# A minibinder against a DUF4426 domain-containing protein

The target was a DUF4426 domain-containing protein from Xanthomonadaceae.

Target sequence: MRTTLTLLLGTALLLGCSAEPSSPPAGNPASSANQQEATARIGDTTVRATVLQTALLGELVADKYGIARADNQVMLLVGLRQGESSKEISVPARITATATDLRGQRHTIELRELHSGELLDYLGTVQVSLPDTLRFELDITLENGAHSTMRFNREFLPL

Starting binder sequence: MERYRLDENRYVEVDDDDNAYFYDGDEVKYYPASKLEFLPDQRPGFRRLFFEYDGEVYEVQVRRR

Computed backbone of the complex, before any changes:
Amino acid sequence: MRTTLTLLLGTALLLGCSAEPSSPPAGNPASSANQQEATARIGDTTVRATVLQTALLGELVADKYGIARADNQVMLLVGLRQGESSKEISVPARITATATDLRGQRHTIELRELHSGELLDYLGTVQVSLPDTLRFELDITLENGAHSTMRFNREFLPL
Amino acid sequence: MERYRLDENRYVEVDDDDNAYFYDGDEVKYYPASKLEFLPDQRPGFRRLFFEYDGEVYEVQVRRR
């Protein structure tokens, strides 16, 4: 009674295998890794950094952030959050940001504060020659003097 | 609808179809989803909502569906 019929429905393996989510096809693994946030912890503070080619932004987002949309420009957005998930607050920090390209050229990313109500984030842009990989380095100092260095790499391809 | 505060007097509510209601004191403005933009937030379970009101663009963190 337990049976092959159930195992035949397990032949939905066919479906599983064929419909194998081989893909978040919108993103292969490298692409997904490039879109994923980088995270770090400094005590009770979580740092999250996201990079994105600005051509992928909508017009309202680009307008709010005061940046042009371009394939060869990368946005760096950094947020520091502390507390419970429903009551997380933004916390300020001093951040020094650089990106180093595959040719070994190092670029300082000038960050500015973005304020939206209670939200505080840090925004900067950097030009990129496509295709390239940028190595980001963020030196972060909290108001209490706690310090950390956050490093991550991201690949950028022509859109 | 869950309420997302922008400041002391202003907040946004978002419905299940991603339409929004913006409250500014006694004023209420409706935004169909087609007039909004969203950006993924780095915080799990959240996203950033963008809308234009009175010539300015506002950003608020809202819960993801």

All structures and outcomes described here were predicted by a model, and none was verified by experiment.

## Trial 1

The starting binder received p.Leu39Lys, p.Arg43Tyr and p.Phe46Ser, and the predicted effect was strongly negative. Binder Leu39 had rested against target Tyr65, and binder Arg43 had formed a salt bridge with target Glu88. The variant had no reliable placement, perhaps because a charge entered a nonpolar contact while that ion pair was removed.

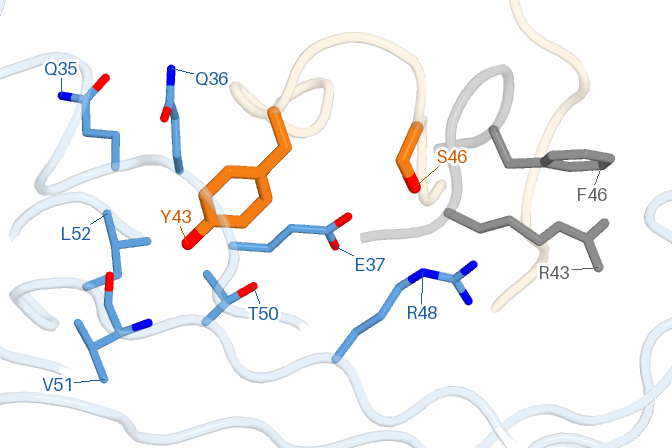
Substitutions p.Arg43Tyr and p.Phe46Ser are overlaid on the earlier pose near target Glu37, Arg48 and Thr50, with old side chains gray, new ones orange and target residues blue. Each close-up shows one of several predicted models, with close polar atoms joined by dashes; the text follows the consensus of the predictions, so the two can differ.

## Trial 2

Combining p.Glu37Leu, p.Phe50Ile and p.Glu59Phe made the starting design far less likely to bind, by the model. Binder Glu37 had hydrogen-bonded to the backbone of target Glu59, Leu60 and Val61, which a leucine side chain cannot do. The other two replaced residues had touched the same target helix, so the loss of a credible pose could not be assigned to one substitution.

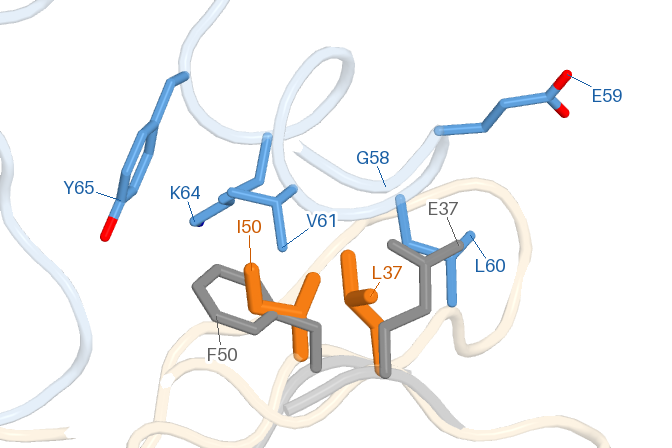
Substitutions p.Glu37Leu and p.Phe50Ile are overlaid on the earlier pose beside target Leu60, Val61 and Tyr65.

## Trial 3

On its own, p.Phe50Ser was predicted to be very harmful. The phenyl ring had extended from a binder strand to meet target Val61, Lys64 and Tyr65. With small, polar serine the binder found no dependable position, suggesting that this helix face needed a substantial nonpolar partner.

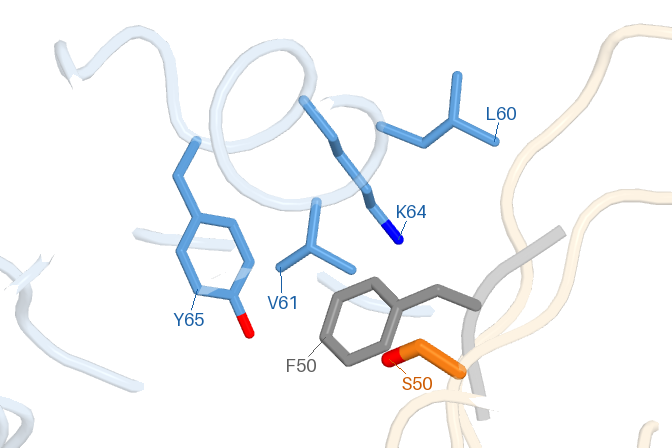
Substitution p.Phe50Ser is shown with target Leu60, Val61, Lys64 and Tyr65.

## Trial 4

With p.Gln42Met, in a binder loop, the modelled interface improved. Glutamine had touched target Arg48 and hydrogen-bonded to target Thr50 and the Leu77 backbone. Methionine gave up those bonds, made a backbone hydrogen bond to target Arg48, and lay against target Arg48, Leu77, Val78, Gly79 and Arg81. A flexible, nonpolar chain apparently fitted these strands better, and the substitution was carried forward.

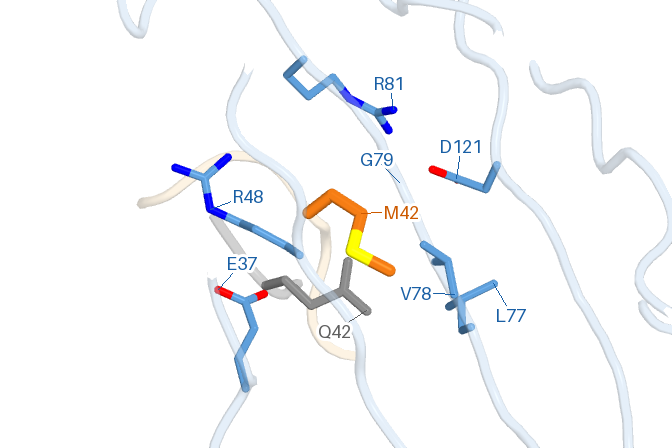
Substitution p.Gln42Met is shown among target Arg48, Leu77, Val78, Gly79 and Arg81.

## Trial 5

Adding p.Glu37Lys, p.Glu52Leu and p.Glu59Gln to the best design so far had a strongly negative predicted effect. No trustworthy complex emerged. Binder Glu37 had sat at the start of the target helix, where exposed backbone NH groups generally favor a negative hydrogen-bond acceptor. Lysine offers the opposite chemistry, making it a plausible but unisolated cause.

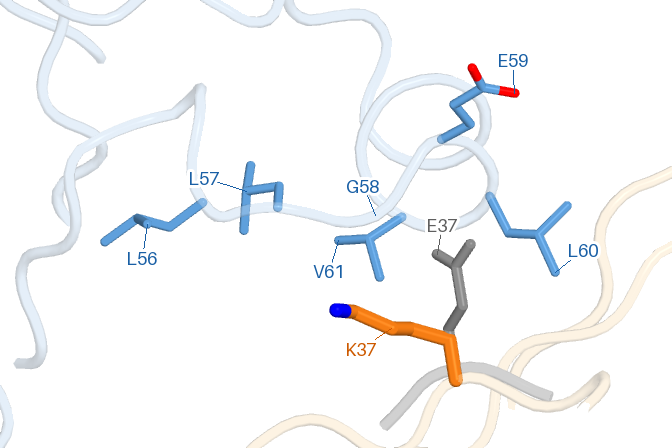
Substitution p.Glu37Lys is overlaid on the earlier pose near target Gly58, Glu59, Leu60 and Val61.

## Trial 6

After p.Asp41Asn, p.Val57Gln and p.Glu59Asp, the modelled interface deteriorated sharply. Binder Val57 had packed against target Leu60, Asp63 and Lys64, and binder Glu59, on the same strand, had hydrogen-bonded to target Tyr65. The pose became uncertain. Disturbing these contacts may have outweighed any benefit of removing a negative charge near target Asp121.

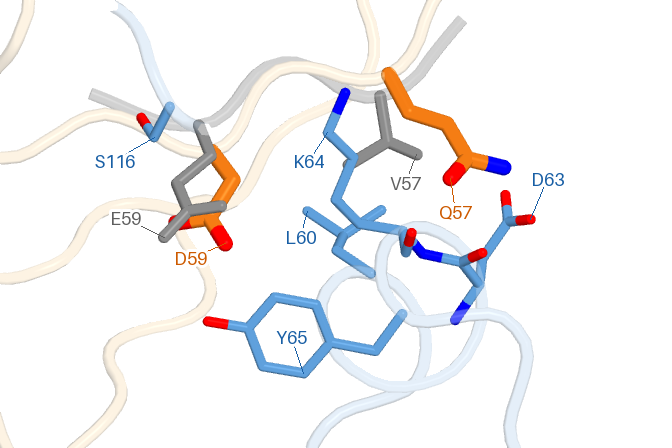
Substitutions p.Glu59Asp and p.Val57Gln are overlaid on the earlier pose beside target Leu60, Asp63, Lys64 and Tyr65.

## Trial 7

The substitution p.Met42Trp was predicted to be harmful. Tryptophan retained the contacts with target Arg48 and Arg81 and reached Glu88, but no longer met target Leu77, Val78 or Gly79. Binder Pro44 also lost contact with target Arg48. The rigid indole probably could not follow the surface as methionine had.

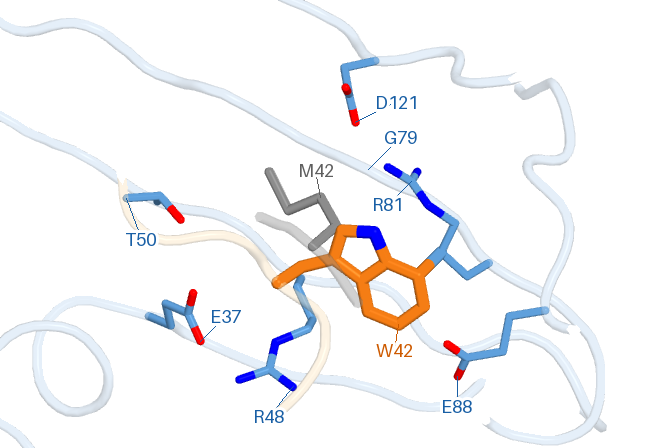
Substitution p.Met42Trp is shown with target Arg48, Gly79, Arg81 and Glu88.

## Trial 8

By the model, p.Glu37Arg, p.Arg48Ile and p.Glu59Ile together made binding much less likely. Binder Arg48, on a strand, had formed a salt bridge with target Asp121 and, like binder Glu59, a hydrogen bond with target Tyr65. Isoleucine side chains could supply none of these, while the charge at the helix start was again reversed. Any of these changes could have left the binder without a convincing pose.

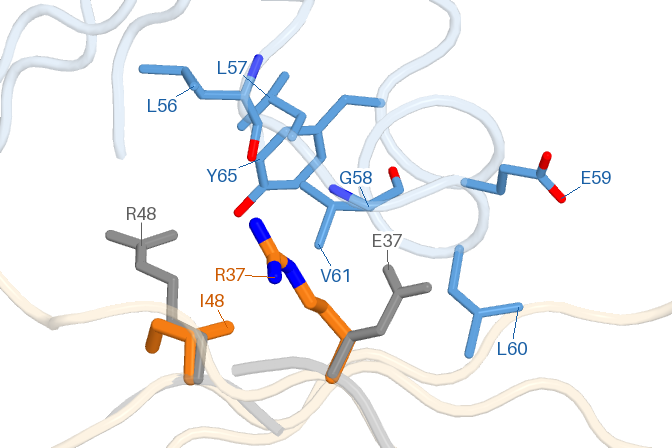
Substitutions p.Glu37Arg and p.Arg48Ile are overlaid on the earlier pose near target Glu59, Leu60, Val61 and Tyr65.

## Trial 9

For p.Pro40Gly, p.Met42Arg and p.Glu59Ser, the predicted effect was negative. The binder shifted, and its Arg42 touched target Pro25 instead of the strand patch, possibly repelled by target Arg48 and Arg81. New contacts, including a backbone hydrogen bond between binder Ser59 and target Ser116, apparently did not compensate. The added flexibility of glycine may also have contributed.

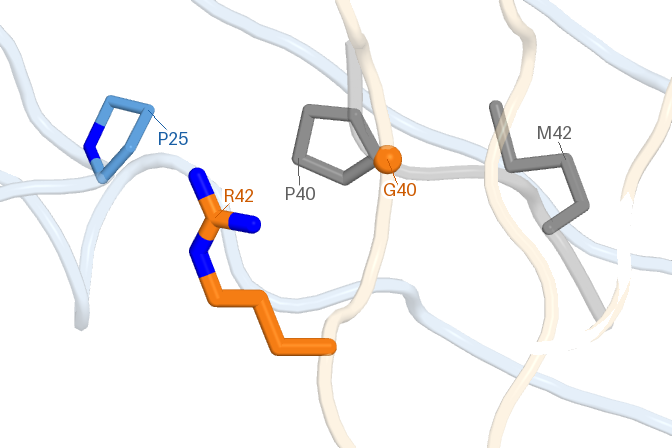
Substitutions p.Met42Arg and p.Pro40Gly are shown with target Pro25, the earlier binder being overlaid on the new pose.

## Trial 10

The strand substitution p.Leu39Phe was predicted to be harmless, but brought no clear gain. Leucine had touched target Tyr65, whereas phenylalanine met target Leu52, Leu57 and Met75. One hydrophobic contact seems to have replaced another of similar worth, and the best design so far retained Leu39.

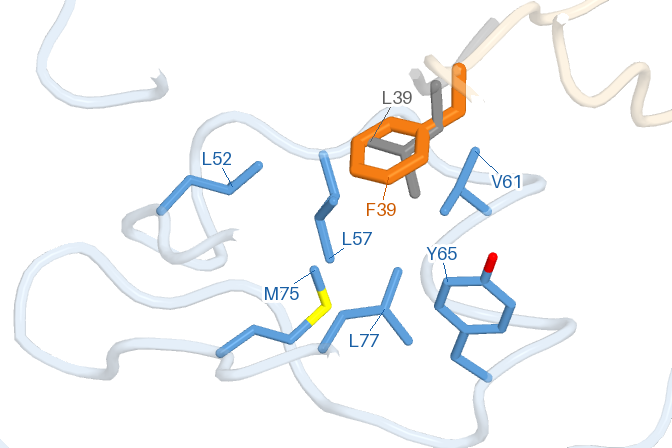
Substitution p.Leu39Phe is shown among target Leu52, Leu57, Tyr65 and Met75.

## Trial 11

With p.Glu37Gln alone, the design was less likely to bind, by the model. Glutamine preserved the hydrogen bonds to the backbone of target Glu59, Leu60 and Val61, although elsewhere binder Met42 lost contact with target Arg81. Because glutamine has nearly the shape of glutamate, the result suggested that the negative charge itself mattered at the helix start.

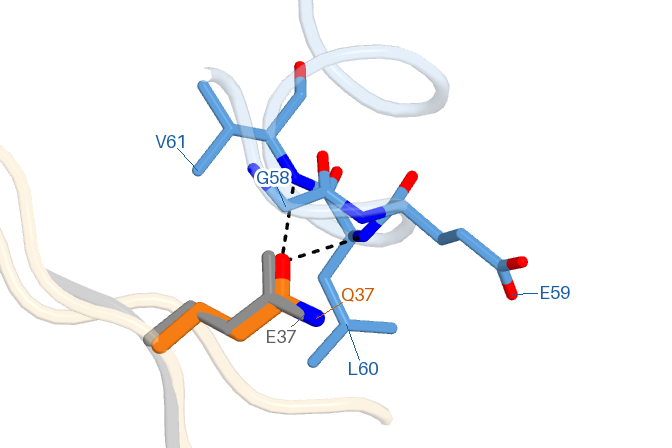
Substitution p.Glu37Gln is shown beside target Gly58, Glu59, Leu60 and Val61.

## Trial 12

The set p.Phe50Ala, p.Phe51Tyr and p.Glu52Asp was predicted to be severely harmful. The model could no longer place the binder reliably. Binder Phe51 and Glu52 had only grazed target Leu60, so removal of the ring at binder position 50 was the likeliest cause, in keeping with trial 3.

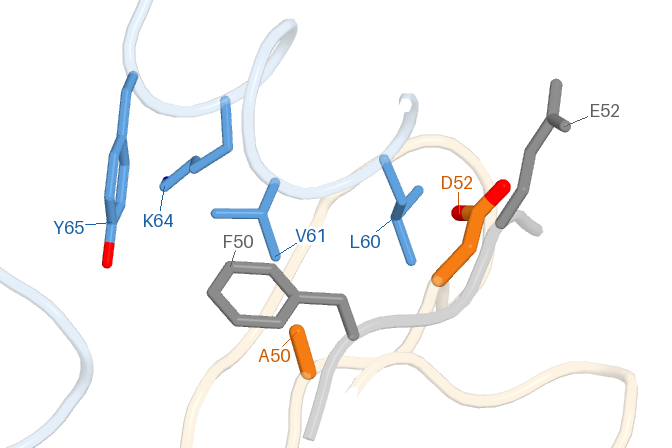
Substitutions p.Phe50Ala and p.Glu52Asp are shown with target Leu60, Val61, Lys64 and Tyr65.

## Trial 13

Together, p.Lys35Arg, p.Arg43Glu and p.Arg64Glu had a positive predicted effect, and all three were kept. In the binder loop, Glu43 gained a hydrogen bond to the backbone of target Ser86, despite lying near the like-charged target Glu88. Binder position 35 still only brushed target Leu60, and binder position 64 made no persistent contact. Meanwhile binder Met42 lost target Arg81, and binder Arg48 lost its hydrogen bond to target Tyr65. These mixed changes did not clearly explain the gain.

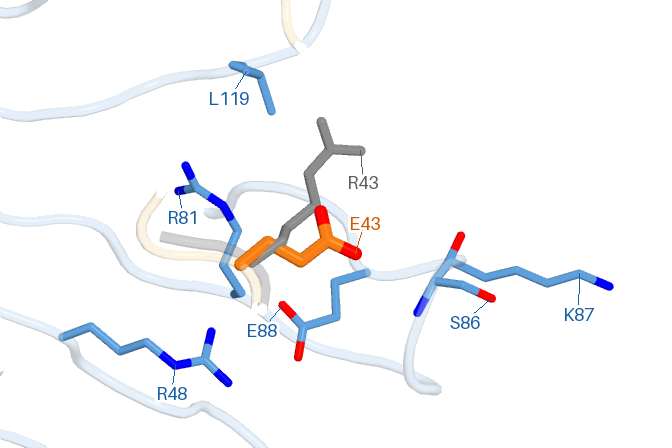
Substitution p.Arg43Glu is shown near target Ser86, Lys87 and Glu88.

## Trial 14

When p.Glu37Tyr, p.Pro44Asp and p.Glu52Asp were introduced, the modelled interface deteriorated greatly. No well-defined pose remained. Tyrosine removed the carboxylate at the helix start, and aspartate replaced the binder proline that had leaned on target Arg48. The first loss fitted the earlier results at binder position 37, though the effects were not separated.

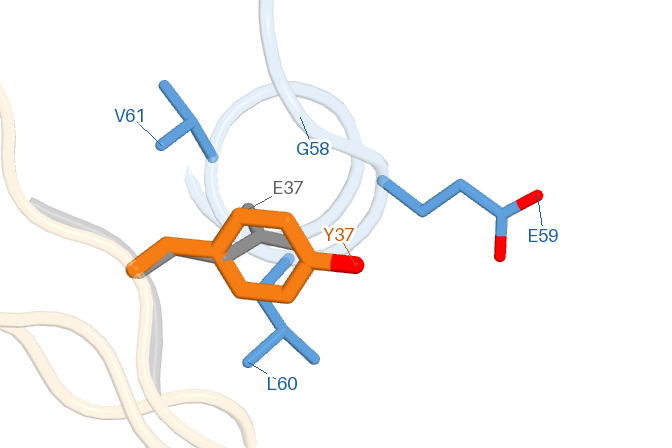
Substitution p.Glu37Tyr is overlaid on the earlier pose beside target Gly58, Glu59, Leu60 and Val61.

## Trial 15

The combination of p.Leu39Phe, p.Tyr58Val and p.Glu59Leu made the design more likely to bind, by the model, and was carried forward. Binder Phe39 nestled against target Leu52, Leu57 and Val61. Binder Leu59 stayed against target Lys64 and Ser116 without the former hydrogen bonds, while binder Arg48 regained its bond to target Tyr65. Binder Met42 recovered target Arg81, and binder Phe50 added target Leu60. Binder position 58 had no lasting contact before or after. Since p.Leu39Phe alone had been neutral in an earlier background, the gain could be credited only to the combination.

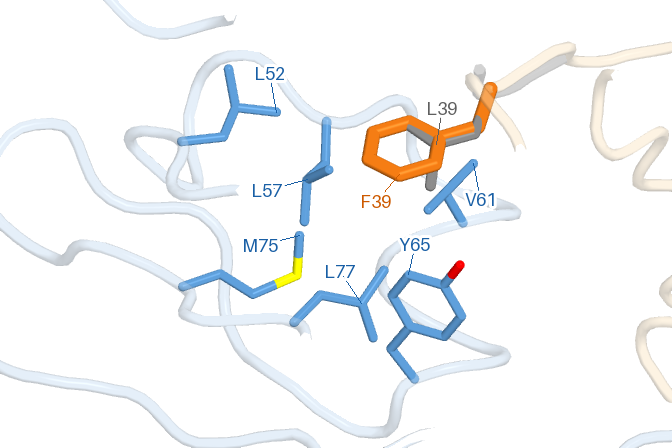
Substitution p.Leu39Phe is shown among target Leu52, Leu57, Val61 and Tyr65.

## Trial 16

For p.Phe38Arg, the predicted effect was strongly negative. Binder Phe38 had made no consistent target contact, and arginine merely skimmed target Val61. Farther away, binder Glu43 and Phe46 lost target Ser86, and binder Met42 exchanged target Arg81 for Asp121. Direct contacts did not explain so large a loss, but the ring may have supported the binder's own fold.

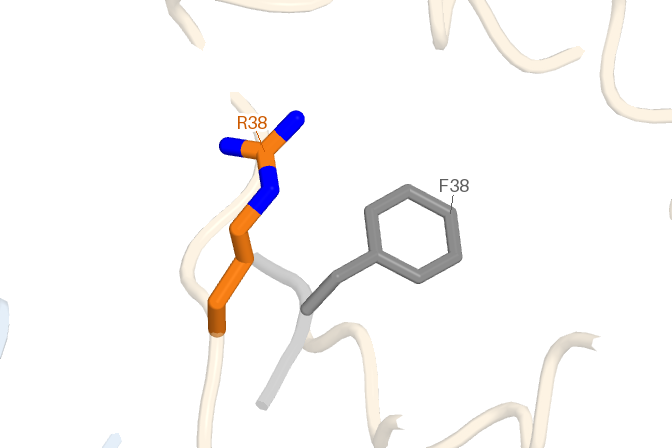
Substitution p.Phe38Arg is shown with no target residue close enough to be drawn.

## The final design and what the target favored

The overall best design came from trial 15 and was, by the model, far more likely to bind than the start, with a confidently predicted interface. It carried p.Lys35Arg, p.Leu39Phe, p.Gln42Met, p.Arg43Glu, p.Tyr58Val, p.Glu59Leu and p.Arg64Glu.

Final binder sequence: MERYRLDENRYVEVDDDDNAYFYDGDEVKYYPASRLEFFPDMEPGFRRLFFEYDGEVVLVQVRER

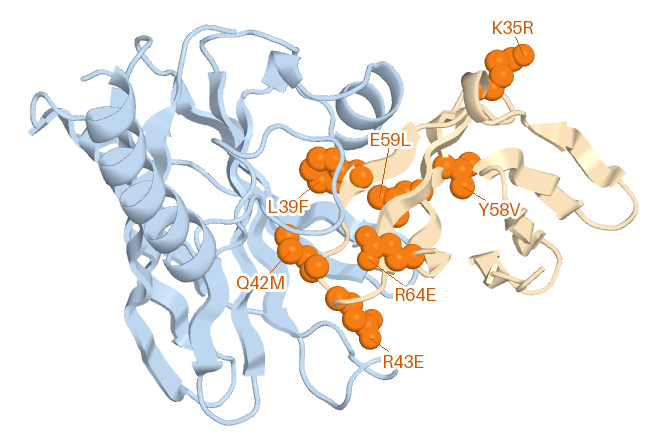
The final complex is shown with the target pale blue, the binder pale orange and side chains that differ from the start as orange spheres.

The predictions most clearly favored three binder contacts: a negatively charged Glu37 capping the target helix, an aromatic Phe50 against its face, and a flexible, nonpolar Met42 on the target strands around Arg48 and Leu77. Binder position 39 accepted leucine or phenylalanine, and position 59 did not require an acid. The favored design also paired binder Arg48 with target Asp121, binder Val57 with the helix, and binder Glu43 with the target Ser86 backbone, although none of these was varied alone.

The predictions argued against neutralizing binder Glu37, putting a small side chain at position 50, or placing tryptophan, and perhaps arginine, at position 42. They also favored keeping binder Phe38, a reminder that a hydrophobic residue outside the interface is not necessarily free to become a charged one.